The target was a nucleotide-binding universal stress protein of the UspA family from Actinokineospora auranticolor. The site lay where its β-strands meet a neighbouring helix, a surface of hydrophobic side chains bordered by charged ones.

The target sequence was: MGVPGAKDGVAVVVVGIDGSQSAMNAFAWATGLARREQARLVLVFVEALTNPAYWTGVSVAGAQEAAAAYVDELRLDATRYLDPIGVPWDVVHLRGDPARGLESVAEEVAADCVVIGRSHHGGRVARSLIAEAARPVVVVP

The starting binder was a nanobody of 114 residues: QVQLVESGGGLVQAGGSLRLSCAASGSTFIPLREGWYRQAPGKQRELVAAINILGKLNYADSVKGRFTLSRDNAKNTVYLQMNSLKPEDTAVYYCNVKSSGNYWGQGTQVTVSS

Backbone model:
């Protein structure tokens, strides 16, 4: 008798997207993992509150519109690149601290791992996630 | 920034039904999770039903089969259909939305009489 509902390995992969080259490298790595594991890929963009527009109030609407447009482009890219290879996906858009946002999503979707680029938001996101790691973290150069 | 308006509570006899509604305004982001919690006098607030961004439903064991969570995306509204109500379901029911922040409604009283 097999164990019903047991999926060894990876069912859900969260990947952090911030527009950097290392985030694109992380996306490529996470896509390969998700394809091989037949896992769902959750792309997470956290709109950082360190953007001066949020602190000054000037042009906050413009910054928010730009972020929303970027997220729309992420969805188009995911459709174009992930659908043909059979990787189910979602795109999540949050505002706040990137490390806390990534962890919040990972917890909510029961991610088996979190994949992030090594990009230098001063390495702080990777260090923060590792320091509080509730699940495997993969850092991609 | 996200405002939640609950409705649909009230007094009902055991075995009866109620439908709770929660209308959200202020944010266009798809939430990470939305649903309902409840708090009876002297008890901690507990999850009743929630749906996450992947569409996964989570019901408390005590309400499975009796309560149904649903969403009307056009109205940005979440519903809780409560059937076969028991006196033990008596509580204040709170709408909850989790996104960049964690938002709560003011609560709506549900009272189930014997």
């Amino acid at each position: 008798m097999g164990v019903p509902g047991a999926k060894d390995g990876v069912a859900v992969v969260v990947v952090g997207i911030d527009g950097s080259q290392s985030a694109m490298n992380a996306f490529a790595w996470a896509t390969g993992l998700a394809r091989r594991e037949q896992a769902r890929l959750v792309l997470v963009f956290v709109e950082a509150l360190t953007n001066p527009a949020y602190w000054t109030g000037v042009s906050v609407a413009g910054a928010q519109e730009a972020a929303a447009a970027y997220v729309d482009e992420l969805r188009l890219d995911a459709t174009r690149y992930l659908d043909p290879i059979g990787v189910p996906w979602d795109v999540v858009h949050l505002r706040g601290d990137p490390a806390r946002g990534l962890e919040s999503v990972a917890e909510e979707v029961a991610a088996d791992c979190v994949v992030i680029g090594r990009s230098h938001h001063g390495g702080r996101v990777a260090r923060s996630l590792i320091a509080e790691a509730a699940r495997p973290v993969v850092v991609v150069p | 920034q996200v405002q939640l308006v609950e409705s649909g509570g009230g007094l009902v006899q055991a075995g009866g039904s109620l439908r709770l509604s929660c209308a959200a305004s202020g944010s266009t982001f798809i939430p990470l999770r939305e649903g309902w919690y409840r708090q009876a006098p002297g008890k901690q607030r507990e999850l009743v039903a929630a749906i996450n961004i992947l569409g996964k439903l989570n019901y408390a064991d005590s309400v499975k089969g009796r309560f149904t969570l649903s969403r009307d995306n056009a109205k940005n509204t979440v519903y809780l259909q409560m059937n076969s109500l028991k006196p033990e379901d008596t509580a204040v029911y709170y709408c909850n939305v989790k996104s960049s922040g964690n938002y709560w409604g003011q609560g709506t009283q549900v009272t189930v009489s014997s």

Residues are numbered sequentially along each chain, not by an antibody scheme. All structures and binding changes were computed predictions rather than measurements.

At the start, the binder's CDR1 set F29 against target H93, L94 and R95 and L32 against target L94 and V105, while its R33 formed a salt bridge with target E108. In CDR2, N52 hydrogen-bonded to the backbone of target E108, I53 rested on target V92, and L54 lay against target R40, D90 and V109. From CDR3, S100 hydrogen-bonded to the backbone of target R95.

In round 1, the F29Y+L54E variant was predicted to bind far less strongly than the starting design. It could not be placed reliably on the target. Glutamate at binder position 54 would put a negative charge near target D90 and hydrophobic V109, a plausible penalty, though one inseparable from the effect of the new hydroxyl at position 29.

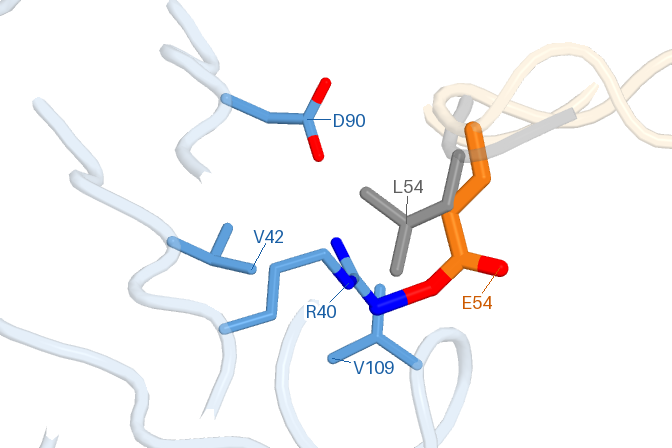
L54E is shown among target R40, V42, D90 and V109, with the old side chain gray, the new one orange and target residues blue. In every panel, a dashed line is a polar contact in that particular model; the text follows the consensus of the predictions, so the two can differ.

Round 2 evaluated N52R, and this binder was expected to bind much more weakly than the running best. No dependable pose emerged. Although arginine might seem a natural partner for target E108, the asparagine had bonded to that residue's backbone, an arrangement a much longer side chain probably could not reproduce.

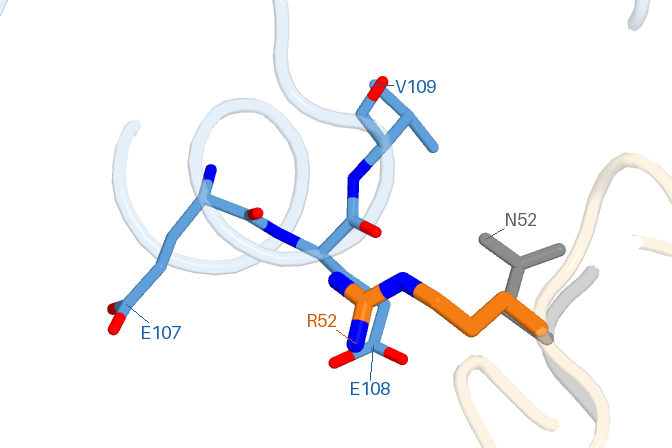
N52R is laid onto the earlier pose beside target E107, E108 and V109.

In round 3, the model indicated that L32N+R33F+S100I greatly weakened the interface. The binder's position became uncertain. The mutations took away a hydrophobic partner for target L94 and V105, the charge facing target E108 and a hydroxyl beside target R95, and any of these losses could have mattered.

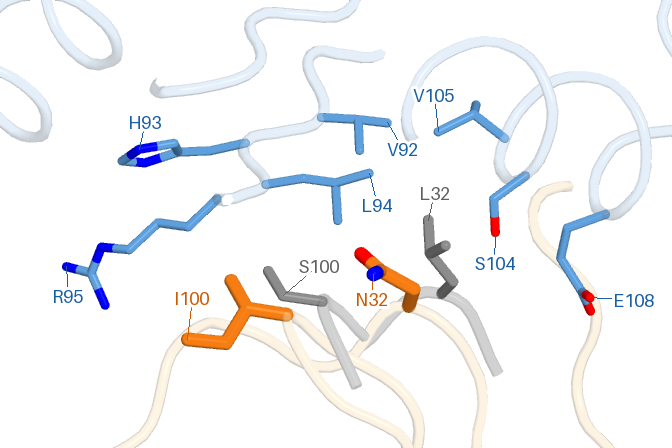
L32N and S100I are laid onto the earlier pose near target L94, R95 and V105.

The I30T+L57T variant of round 4 was predicted to bind more strongly, and it became the running best. Binder I30 had made no steady contact, whereas T30 lay against target V92 and hydrogen-bonded to the backbone of target H93, including a bond between the two main chains like those that pair β-strands. Binder I53 lost its contact with target V92. Position 57 had no lasting contact before or after, which made T30 the likelier contributor, although this round did not isolate it.

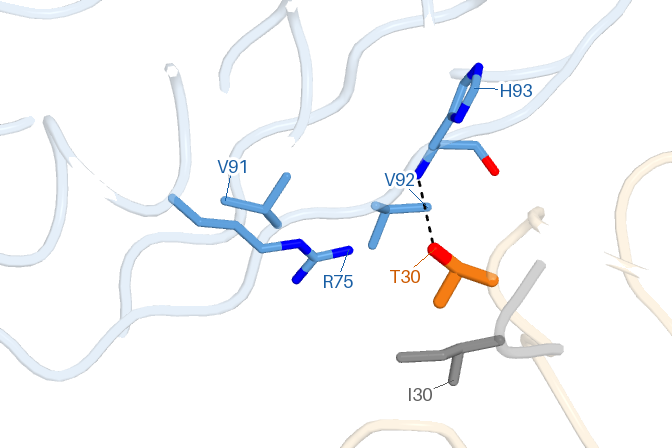
I30T is shown with target R75, V91, V92 and H93.

Round 5 tested T28G+L32I+L54V, which was modelled as binding more strongly than the running best, so all three mutations were kept. Binder I32 retained target V105 but exchanged L94 and S104 for V92 and E108. V54 met target R40 and V109 as the leucine had, and G28 only grazed the target. Elsewhere, binder S27 gained a backbone hydrogen bond to target R95, while binder T30 and I53 settled against target H93 and D90, respectively. A more flexible loop and more compact side chains may together have improved the fit.

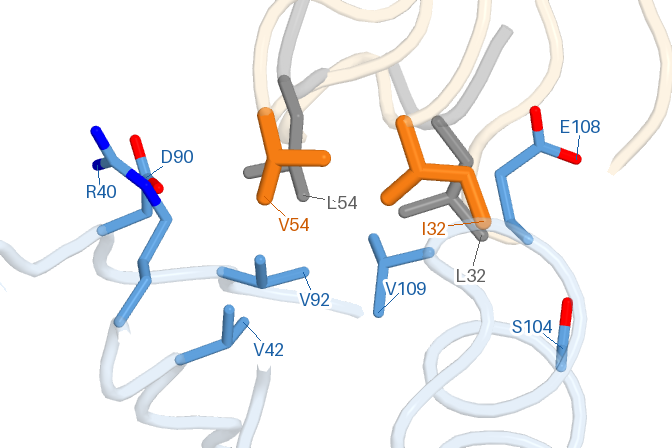
L32I and L54V are shown with target R40, V92, E108 and V109.

In round 6, the model suggested that R33Y+I53M severely weakened the interface. It found no reliable pose. Tyrosine could not replace the salt bridge to target E108, and flexible methionine may have suited the space beside target D90 less well than isoleucine.

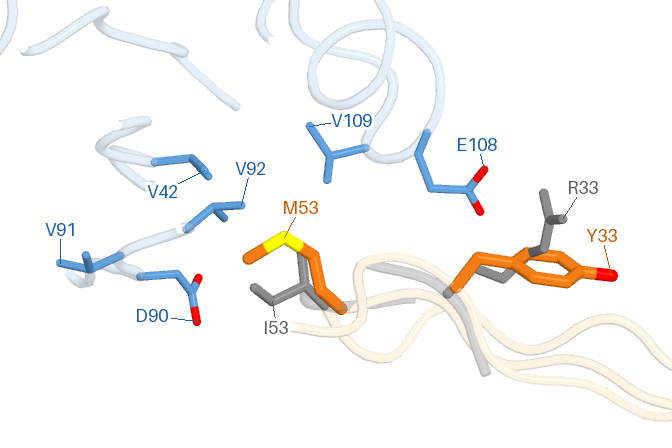
I53M and R33Y are shown with target D90, V92, E108 and V109.

The V54K variant of round 7 was expected to bind far less strongly. It too lacked a trustworthy pose. Valine had rested against target R40 and V109, so lysine probably brought like charges together while spoiling a small hydrophobic contact, and the nearby target D90 apparently did not compensate.

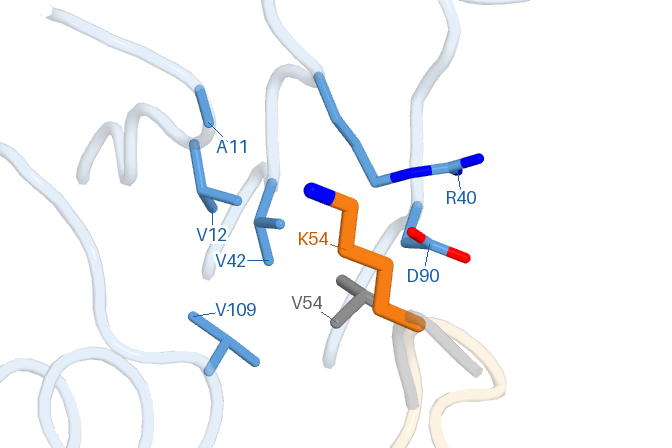
V54K is laid onto the earlier pose among target R40, V42, D90 and V109.

Round 8 evaluated R33Q, which was predicted to bind more weakly than the running best. Glutamine still lay against target E108, but a hydrogen bond replaced the salt bridge. Since the contact survived, the loss suggested that the positive charge itself was valuable.

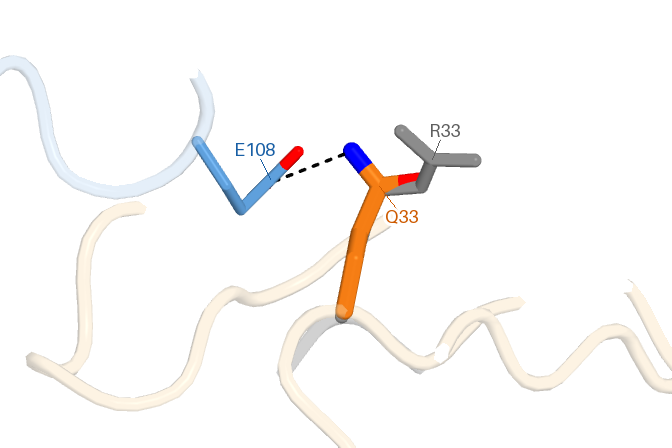
R33Q is shown beside target E108.

According to the model, I32W+S100E greatly weakened the interface in round 9. Binder W32 added target L94 to the isoleucine's contacts, and E100 made main-chain hydrogen bonds with target H93 and R95, where serine had bonded only to R95. However, binder S27 lost its bond to target R95, and T30 lost both its contact with target V92 and its main-chain pairing with target H93. The larger residues seemed to gain contacts by unseating CDR1.

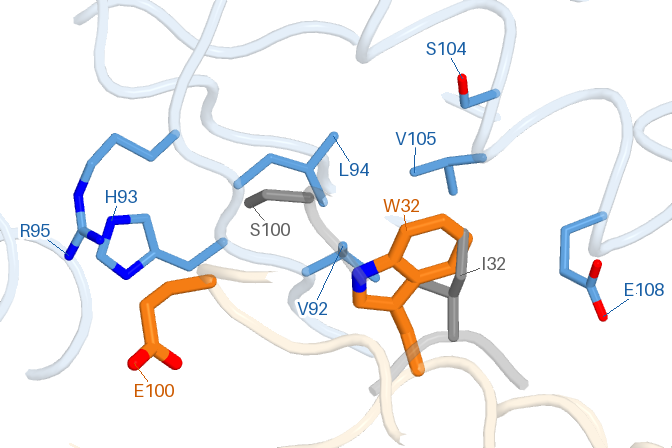
I32W and S100E are shown with target V92, H93, L94, R95 and V105.

In round 10, the S100G variant was predicted to bind less strongly. Serine had leaned on target R95 and bonded to its backbone, whereas glycine merely brushed target L94. Losing this small polar contact, and perhaps loosening CDR3, was the likely cost.

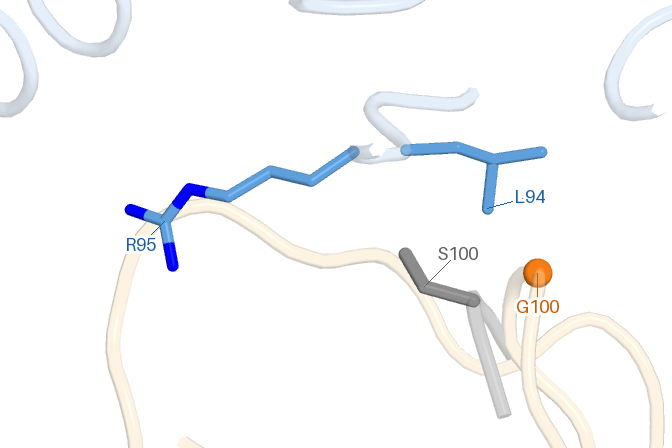
S100G is shown with target L94 and R95.

Round 11 evaluated F29E, which was computed to bind more strongly than the running best and was carried forward. By this stage binder F29 only skimmed target H93. Glutamate lay along target L94 and R95 and hydrogen-bonded to the R95 backbone, apparently turning an underused position into a polar contact. Its charge may also have suited the arginine, although no salt bridge appeared.

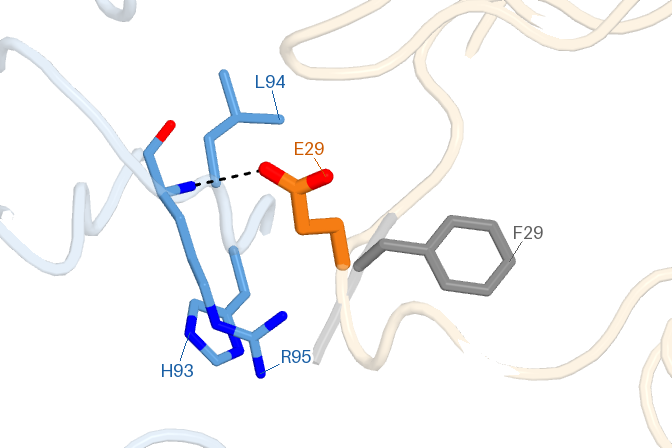
F29E is shown with target H93, L94 and R95.

In round 12, the model indicated that R33Y+S99I+S100E sharply weakened the interface. The variant could not be positioned with confidence. Binder S99 and S100 touched the target only lightly in the running best, so removing the salt bridge from R33 to target E108 was an obvious suspect, though bulkier CDR3 residues could also have interfered.

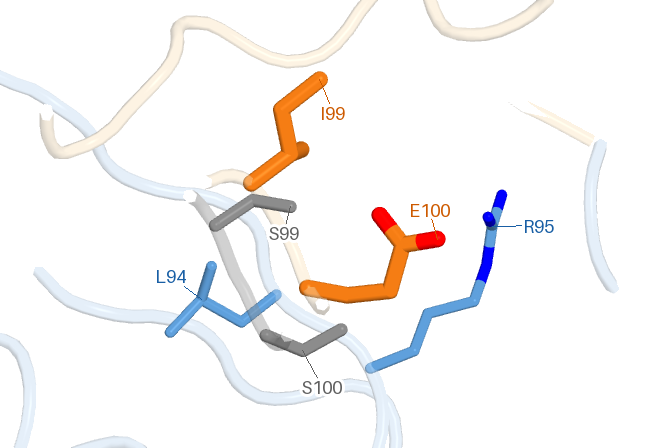
S100E and S99I are laid onto the earlier pose near target L94 and R95.

The T30S+N52R variant of round 13 was expected to bind much less strongly. The pose shifted, and binder S30 paired with the backbone of target R95 instead of H93, while binder E29 lost its hold on target L94 and R95. R52 formed a salt bridge with target E108 in place of asparagine's bond to the backbone, and binder K98 formed another with target E107. These charge pairs apparently could not make up for the displaced CDR1.

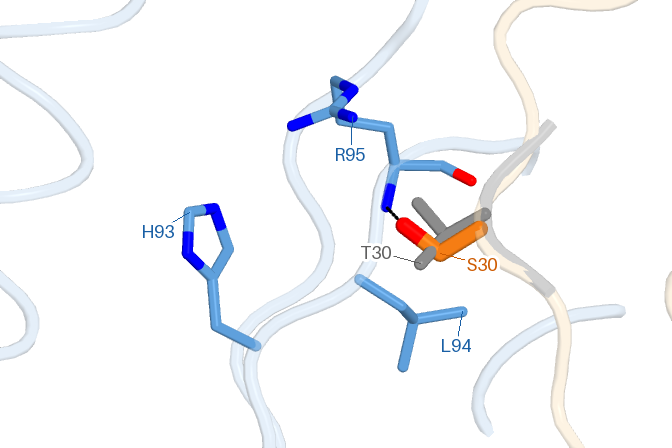
T30S is shown with target H93, L94 and R95, with the old binder laid onto the new pose.

Round 14 tested E29D+I32A+I53V, which was predicted to bind far more weakly than the running best. Each mutation shortened a binder side chain. D29 lost the hydrogen bond to target R95, and A32 kept target E108 but no longer reached S104 or V105, although V53 added target V92 to its contact with D90. Insufficient reach at positions 29 and 32 was a reasonable explanation, but neither was tested alone.

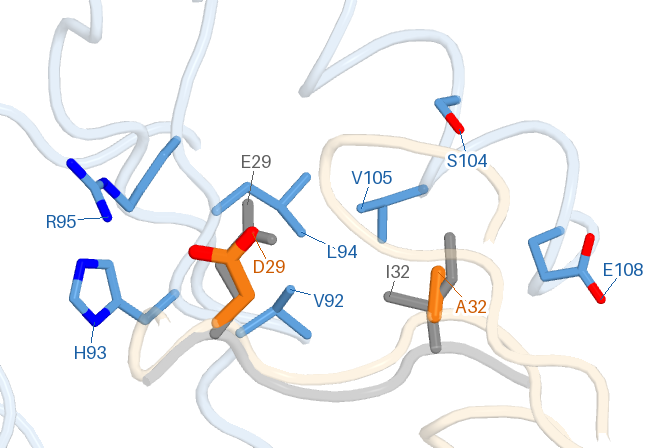
I32A and E29D are shown with target L94, R95, S104, V105 and E108.

In round 15, the model found that S27Q+E29Y+S100I weakened the interface by a wide margin. Binder Q27 and Y29 made only glancing contacts, and both positions lost their hydrogen bonds to target R95. I100 gained packing against target L94, G96 and G101, which seemingly did not repay those polar losses.

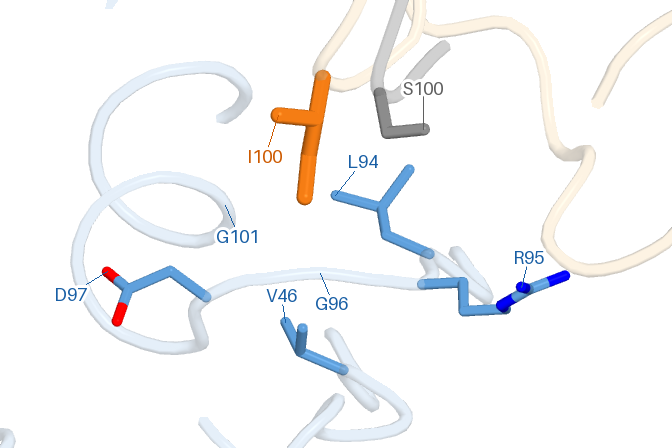
S100I is shown with target L94, R95, G96 and G101.

The N52H variant of round 16 was predicted to bind far less strongly. Histidine still hydrogen-bonded to target E108, but lacked asparagine's packing and its bond to the backbone, and binder I53 left target D90. Together with N52R, this suggested a closely fitted position with little room for larger residues.

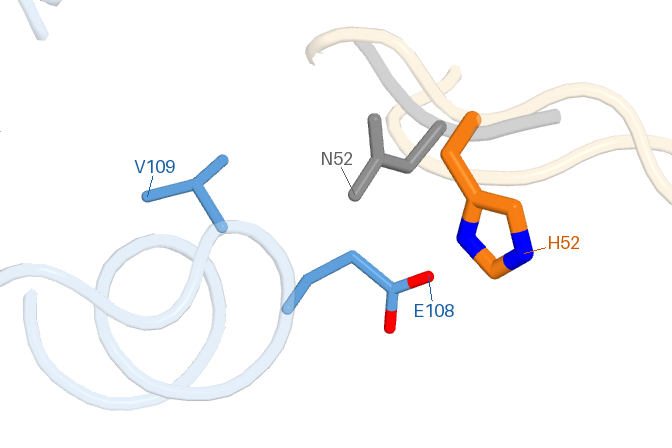
N52H is shown beside target E108 and V109.

Round 17 evaluated T30I, a reversion that was expected to bind more weakly than the running best. Isoleucine lay against target V91, V92 and H93 and kept the main-chain pairing, but lost threonine's additional bond to the H93 backbone. Since both residues are β-branched, the comparison pointed to the hydroxyl as threonine's advantage.

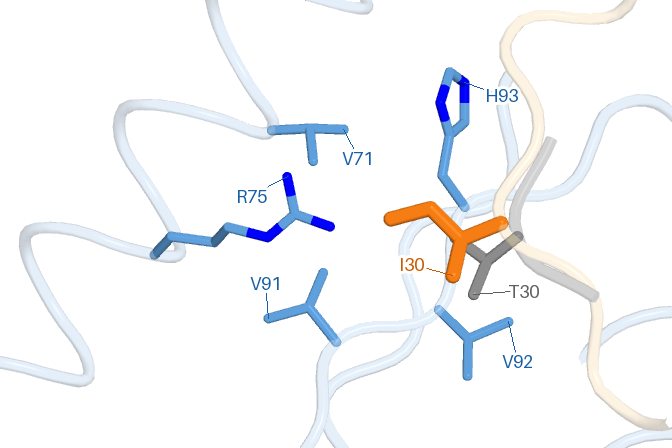
T30I is shown with target V91, V92 and H93.

The best design overall came from round 11 and carried T28G+F29E+I30T+L32I+L54V+L57T. It had a confidently modelled interface and was predicted to bind far more strongly than the start.

Its sequence was: QVQLVESGGGLVQAGGSLRLSCAASGSGETPIREGWYRQAPGKQRELVAAINIVGKTNYADSVKGRFTLSRDNAKNTVYLQMNSLKPEDTAVYYCNVKSSGNYWGQGTQVTVSS

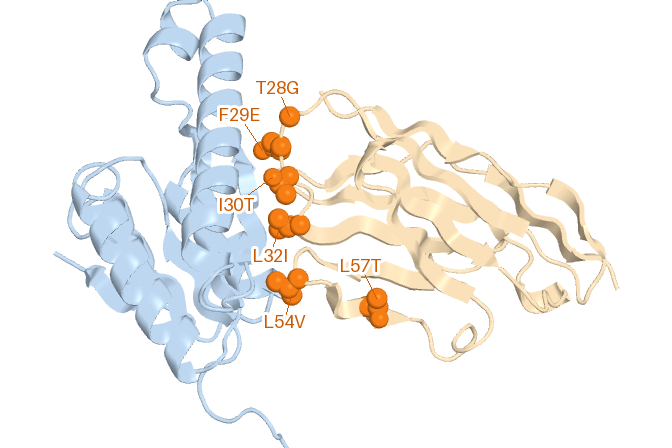
The final complex is shown with the target pale blue, the binder pale orange and the side chains that differ from the start as orange spheres.

Taken together, the predictions favored a binder whose CDR1 residues 27 to 30 ran along the target strand from V92 to R95, held largely by hydrogen bonds involving the backbone. Glutamate at binder position 29 and threonine at 30 each had support from a single mutation. Target E108 formed a second anchor, best served by a positive charge at binder position 33 and a compact asparagine at 52, with binder K98 adding a salt bridge in the final design. Medium-sized aliphatic residues at binder positions 32, 53 and 54 covered the surface around target V105, D90 and V109, though that evidence came mostly from combined mutations, and serine was preferred to glycine at binder position 100. The predictions disfavored neutralizing position 33, enlarging 52 or placing a charge at 54, as well as combinations that gained contacts elsewhere at the expense of CDR1's hydrogen bonds to the strand.